# A minibinder against a peptidase C39-like protein

The starting design is a 72-residue minibinder that lays a β-sheet against a peptidase C39-like domain-containing protein from Alphaproteobacteria. All structures and binding outcomes here are computer predictions, not measurements.

Target, possibly one domain of the protein: MTSMTTYTDRHRRTYRTYKQKTQVTCGPACCLIMWANVHQADPIADEGGVIALSRAFPKPWNPHTGAEINNLSAVLRNMAVPNEVATYTDRGALRAELDRRVAFRKPALAFAEWEVDAAVVGHFVVVGFANARADEWTILDPLHGPQEVTGIPAYYPITDDPEPPVLRFTGAVAFTL

Starting binder: MSEDEKLVEALKEIKTVEDAKKFVKEVKKKYGDDVEVNLVNYDEKVIVLTLTDSDGKALLFIYSEEPKKELQ

The binder's third strand runs along a target loop, with L60 and I62 forming backbone hydrogen bonds to target I44. L60 also rests against target W35, P43 and M79. On the other strands, V46 and V48 cover target L53, while Y42 lies over that helix and hydrogen-bonds to target N78. In the binder's tail, E70 forms a salt bridge with target R55.

Mutations are always in the binder, and each variant is compared with the baseline, the best design so far.

## 1. E44G, D53T, F61I

Together, E44G, D53T and F61I are expected to help. Binder positions 44 and 53 have no lasting target contact before or after. At 61, a smaller, branched side chain keeps the hydrophobic contact with target I44. Binder D4 and L59 now reach I44 too, while V8 leaves it and Y42 loses target F57. The fit around I44 may improve, though no single mutation can be credited. All three enter the baseline.

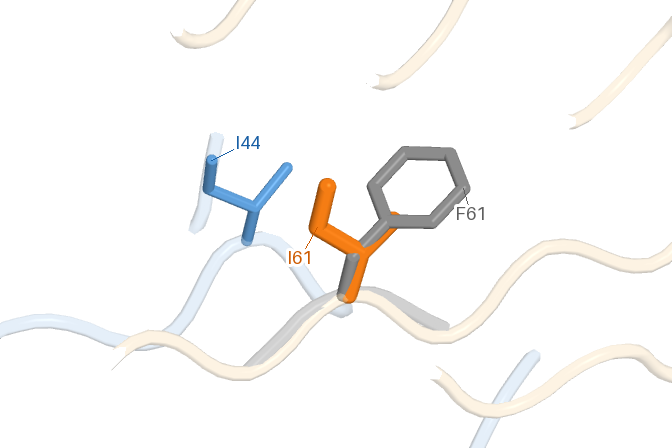
F61I beside target I44, with the old side chain gray, the new one orange and the target blue. Only one of the repeated predictions is pictured each time, with dashes for its possible hydrogen bonds; the description keeps to bonds found in a majority of the models.

## 2. I62Y, P67L, E70D

The variant with I62Y, P67L and E70D is expected to be a much weaker binder, and has no reliable pose. In the baseline, I62 sits against target A45 and G49, where a tyrosine ring may lack room. Aspartate keeps the charge of E70 but shortens its reach toward target R55. P67 has no stable contact to lose.

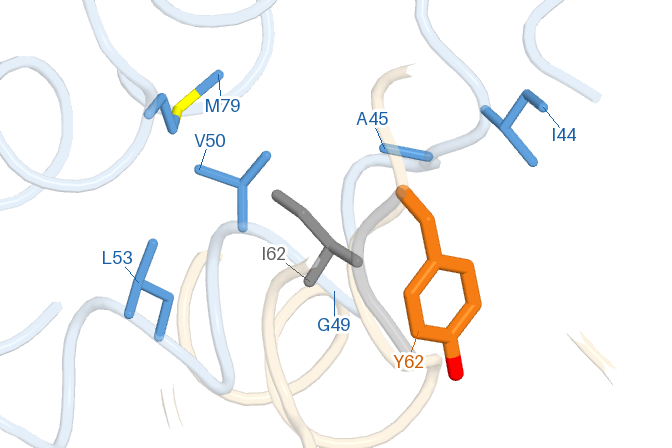
I62Y, overlaid on the baseline pose, near target A45, G49 and L53.

## 3. L60S, P67D, L71I

Combining L60S, P67D and L71I is expected to hurt badly, leaving the binder's placement uncertain. Serine is too small and polar to replace L60 against target W35, P43 and M79, a plausible cause. L71I also reshapes the tail's contact with target I51, while P67D adds charge at a non-contacting position.

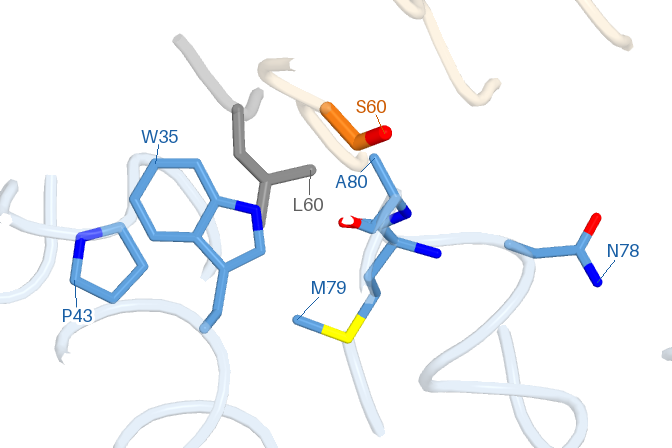
L60S with target W35, P43 and M79.

## 4. I61F, I62L

With I61F and I62L, a far weaker binder is expected, and no dependable complex emerges. The starting design accommodates F61, so suspicion falls on position 62. Leucine branches farther from the backbone than isoleucine and may fit poorly against target A45 and G49.

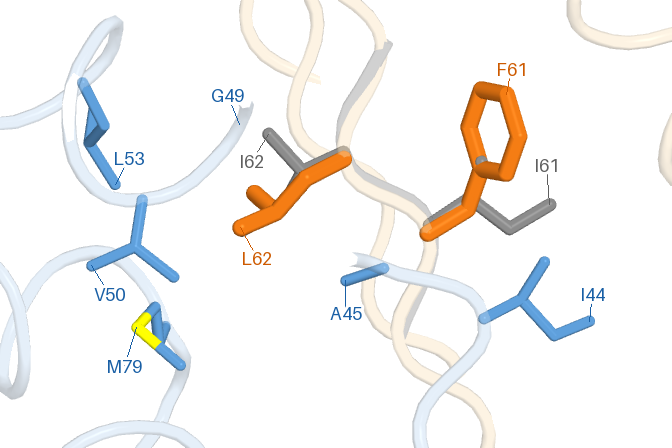
I62L and I61F around target I44, A45 and G49.

## 5. L59I, E70R, L71V

L59I, E70R and L71V are jointly expected to hurt. I59 only grazes target W35 and I44. Arginine cannot replace the acidic partner of target R55, so the salt bridge disappears, and the shorter V71 lets go of target I51. Binder I62 gains target V50 but loses its backbone hydrogen bond to I44, so the cost may be spread across strand and tail.

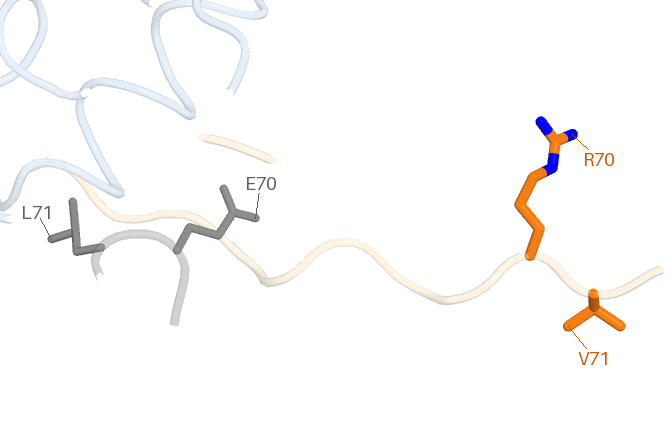
L71V and E70R, with the old binder overlaid on the new pose and no target residue close enough to draw.

## 6. V46Y, L59F, S64F

Introducing V46Y, L59F and S64F is expected to hurt severely. In the baseline, V46 meets target A52 and L53, L59 meets I44, and S64 brushes A52. Aromatic rings may crowd these spots, but without a credible pose no clash can be located.

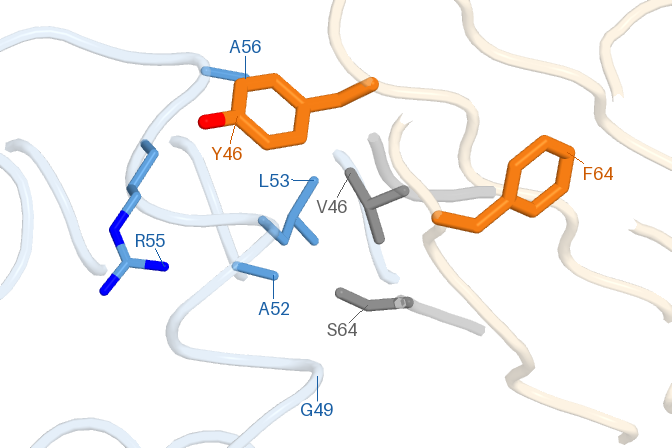
V46Y and S64F, overlaid on the baseline pose, near target A52 and L53.

## 7. Y42F, L60K

The pair Y42F and L60K is expected to make a much weaker binder, with no well-defined position on the target. Phenylalanine keeps the ring but lacks the hydroxyl that presumably bonds to target N78. Lysine brings charge to the nonpolar patch of target W35, P43 and M79. Either could be costly.

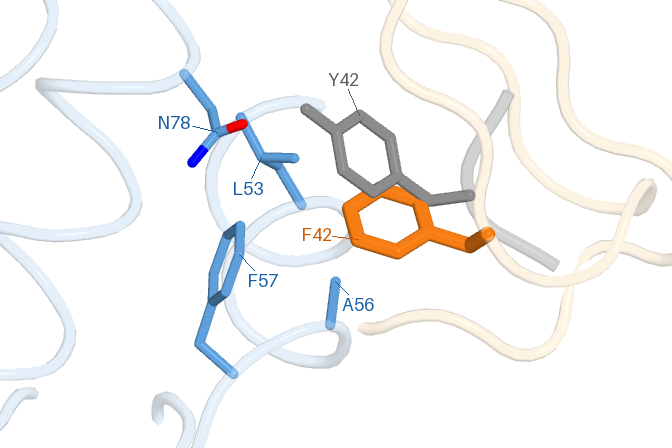
Y42F, overlaid on the baseline pose, near target L53, A56 and N78.

## 8. Y42N, L59V

Y42N with L59V is expected to hurt greatly, and the docking becomes unreliable. Asparagine can hydrogen-bond but probably cannot span target L53, A56 and N78 as tyrosine does. Valine offers less reach than leucine toward target I44.

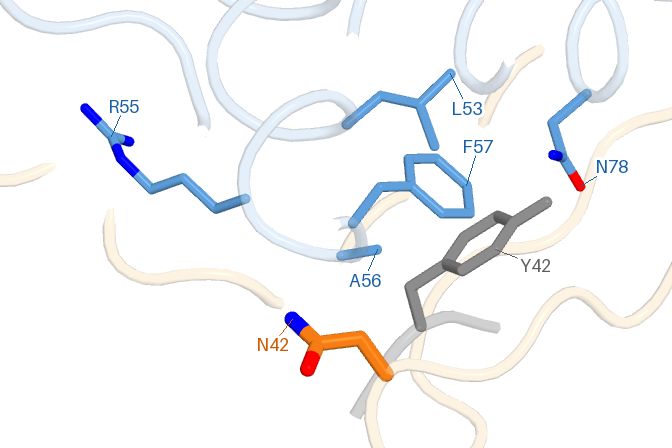
Y42N, overlaid on the baseline pose, near target L53, A56 and N78.

## 9. V46S, I61F, E70F

A far weaker binder is expected from V46S, I61F and E70F, with no trustworthy pose. Serine takes nonpolar cover away from target A52 and L53, and F70 cannot form the salt bridge to target R55. These seem likelier causes than restoring the original F61 beside target I44.

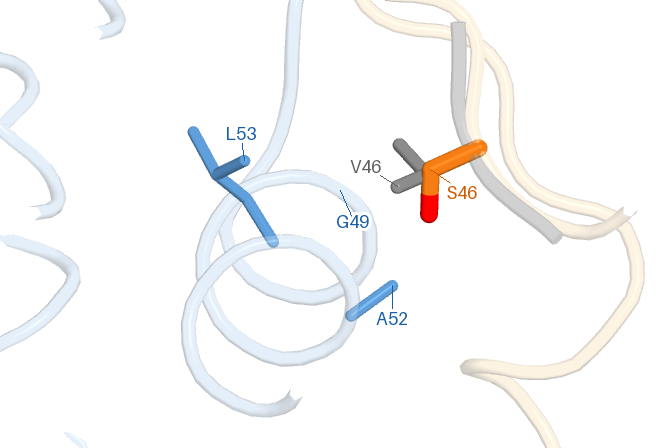
V46S with target G49, A52 and L53.

## 10. V17I, K57P

V17I and K57P together are expected to give a much stronger binder. Position 17, in the second helix, stays clear of the target. K57 has no persistent contact, whereas P57 rests on target H39.

The pose also shifts, moving the third strand's roles along by one residue. L59 now lies against target W35 and P43, and I61 against A45, G49 and M79; both form backbone hydrogen bonds with target I44. Binder L11, K12 and L60 touch I44, and Y63 covers target G48, G49 and A52. Binder D4 loses I44, and T50 draws back from target M79 and A80.

Proline restricts the backbone and may favor this new register, although its effect is not separated from that of V17I. Both mutations join the baseline.

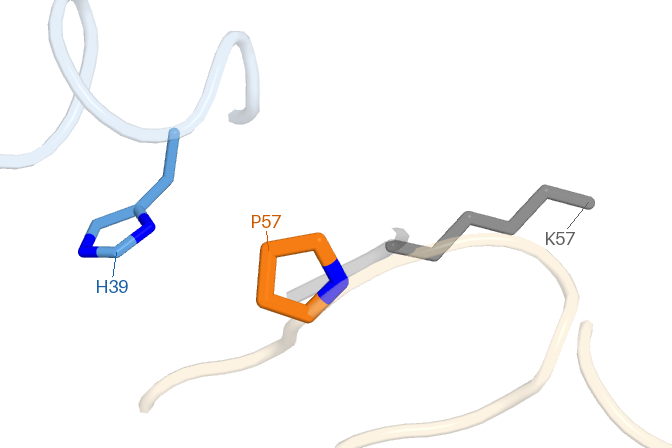
K57P beside target H39.

## 11. V8K, D34A, T50N

The combination V8K, D34A and T50N is expected to hurt. Position 8 skims target I44 as either residue, and 34 remains off the interface. T50 brushes target A80, and N50 brushes both A80 and M79. These faint contacts do not explain the loss.

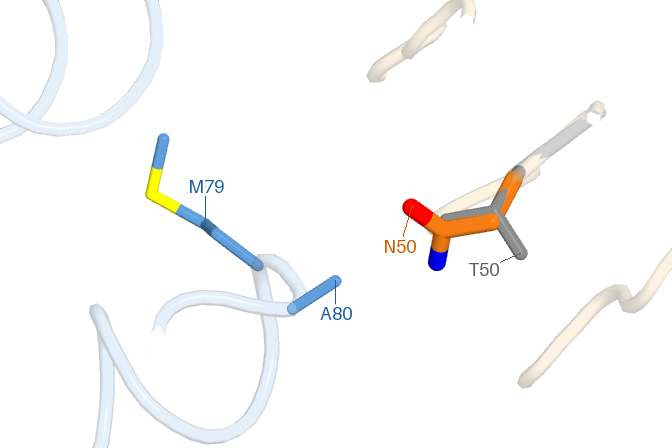
T50N near target M79 and A80.

## 12. V48A, L59I

V48A plus L59I is expected to hurt substantially, and no convincing complex forms. Alanine withdraws hydrophobic surface from target L53. Isoleucine moves the branch at 59 next to the backbone, possibly spoiling the fit against target W35 and P43.

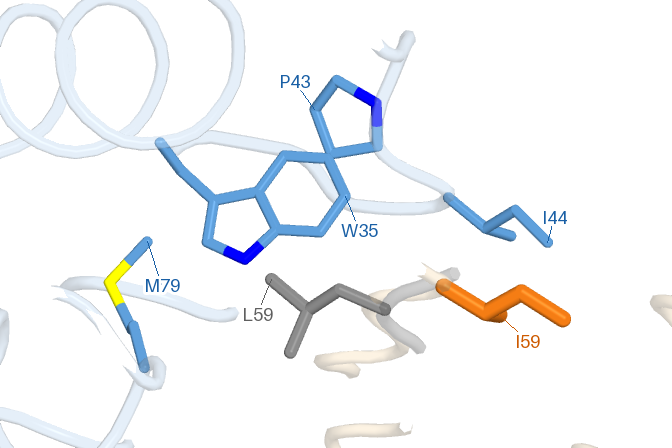
L59I with target W35, P43 and I44.

## 13. L11Q, K12R, L59F

With L11Q, K12R and L59F, the design is expected to be a far weaker binder, of uncertain placement. Binder L11 and K12 both touch target I44; glutamine makes that cover more polar, while arginine keeps lysine's charge. Phenylalanine may be the wrong shape for the spot L59 fills by target W35 and P43.

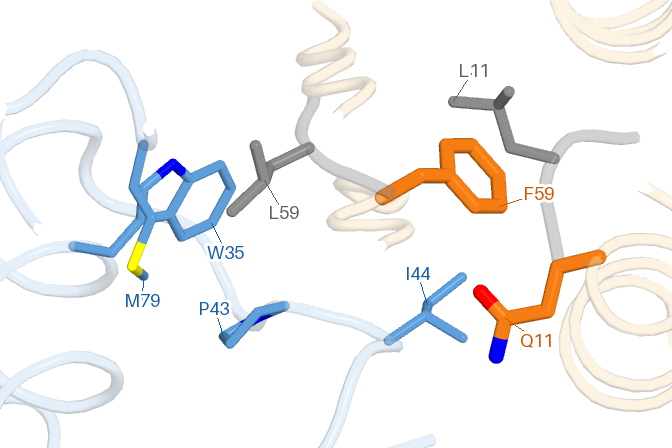
L59F and L11Q around target W35, P43 and I44.

## 14. Y42P, I61V, Y63R

Y42P, I61V and Y63R are expected to hurt heavily, leaving the pose unresolved. Proline removes the ring that reaches target L53 and N78, and may distort the first strand. Valine trims the side chain facing target A45, G49 and M79. Arginine replaces the ring over target G48, G49 and A52 with a flexible, charged chain.

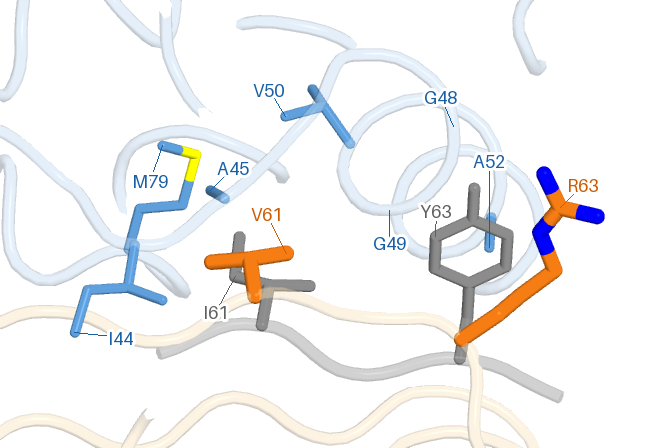
I61V and Y63R near target A45, G48, G49 and A52.

## 15. V48K, I61F

Pairing V48K with I61F is expected to yield a much weaker binder, with no settled pose. Lysine sets a charge against hydrophobic target L53. Although the starting pose accepts F61, this position now faces target A45, G49 and M79, where a ring may be too bulky.

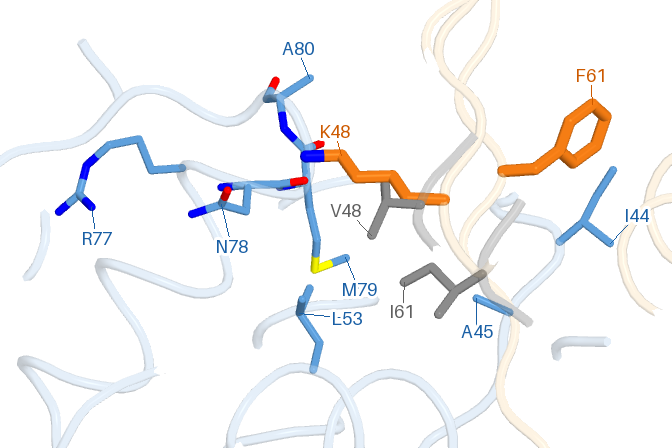
I61F and V48K, overlaid on the baseline pose, near target A45, L53 and M79.

## 16. L11G, I61K, Y63F

The mutations L11G, I61K and Y63F are expected to hurt sharply, and the binder cannot be placed reliably. Glycine removes a side chain from target I44 and may loosen the first helix. Lysine brings charge toward target A45 and M79. F63 keeps the ring, so this variant says little about the hydroxyl's value.

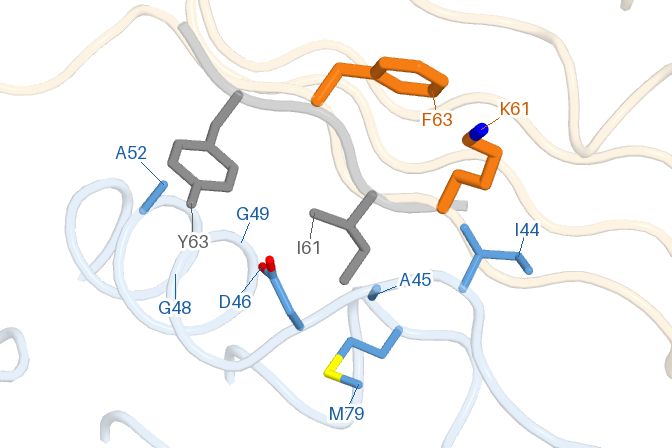
I61K and Y63F near target A45, G49, A52 and M79.

## 17. L11F, V48R, L59M

Taken together, L11F, V48R and L59M are expected to make a far weaker binder, without a dependable pose. Long, charged arginine seems a poor partner for target L53. The other mutations stay hydrophobic but alter the shapes presented to target I44, W35 and P43, and may also contribute.

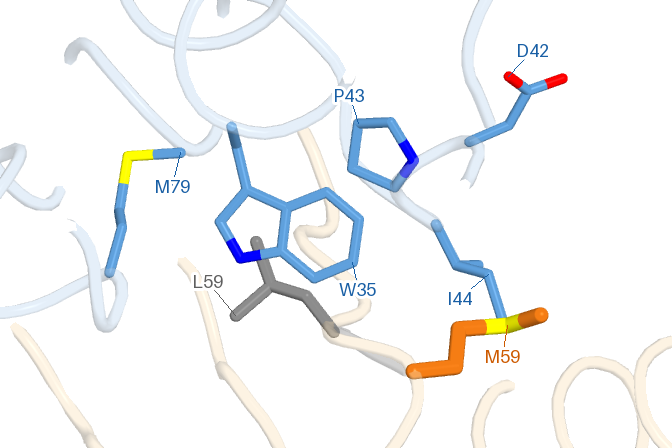
L59M, overlaid on the baseline pose, near target W35, P43 and I44.

## 18. V48I, Y63R

V48I with Y63R is expected to hurt a great deal, and the complex is poorly defined. Isoleucine adds just one carbon beside target L53, whereas arginine removes the flat ring over target G48, G49 and A52. Y63R is the likelier cause, though a tight fit at 48 cannot be excluded.

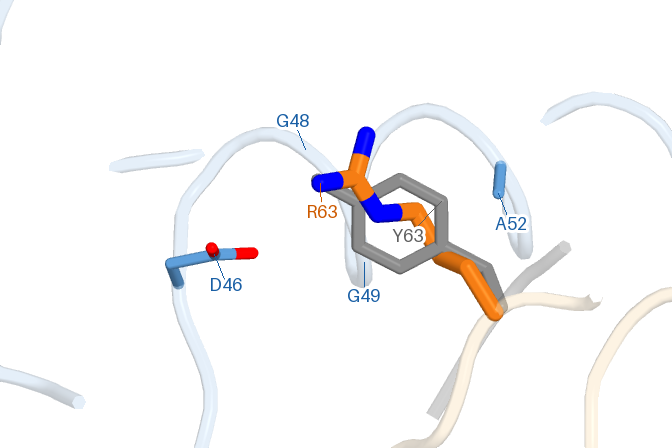
Y63R near target G48, G49 and A52.

## What the target wants from a binder

The best design is variant 10, carrying V17I, E44G, D53T, K57P and F61I. Its interface is modelled with confidence, and it is expected to be a much stronger binder than the start.

Final binder: MSEDEKLVEALKEIKTIEDAKKFVKEVKKKYGDDVEVNLVNYDGKVIVLTLTTSDGPALLIIYSEEPKKELQ

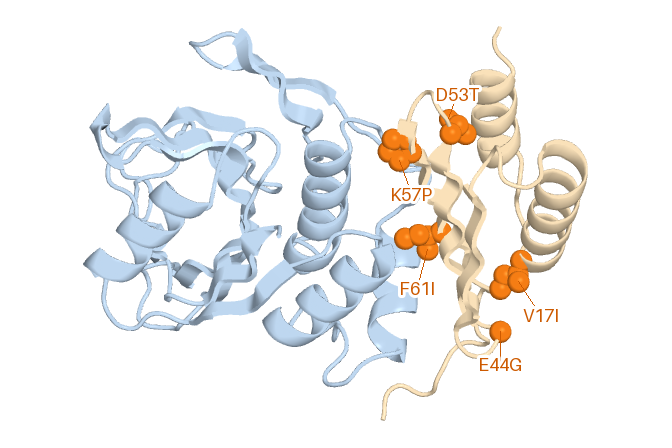
The final complex, with the target pale blue, the binder pale orange and side chains that differ from the start as orange spheres.

The predictions favor a strand that hydrogen-bonds to the backbone of target I44, with nonpolar side chains fitted around it. Leucine at binder 59 suits target W35 and P43, and isoleucine at 61 suits A45, G49 and M79. Binder L11, K12 and L60 cover I44, and P57 meets H39. Along the target helix, the favored binder residues are compact valines at 46 and 48 against L53, a tyrosine at 63 over the glycines, and another at 42 bonding to N78.

Since mutations come in groups, each individual preference remains an inference. The predictions argue against introducing charge at 48, 61 or 63, removing the ring at 42, or changing the size or branching of the side chains at 46, 48, 59 and 61.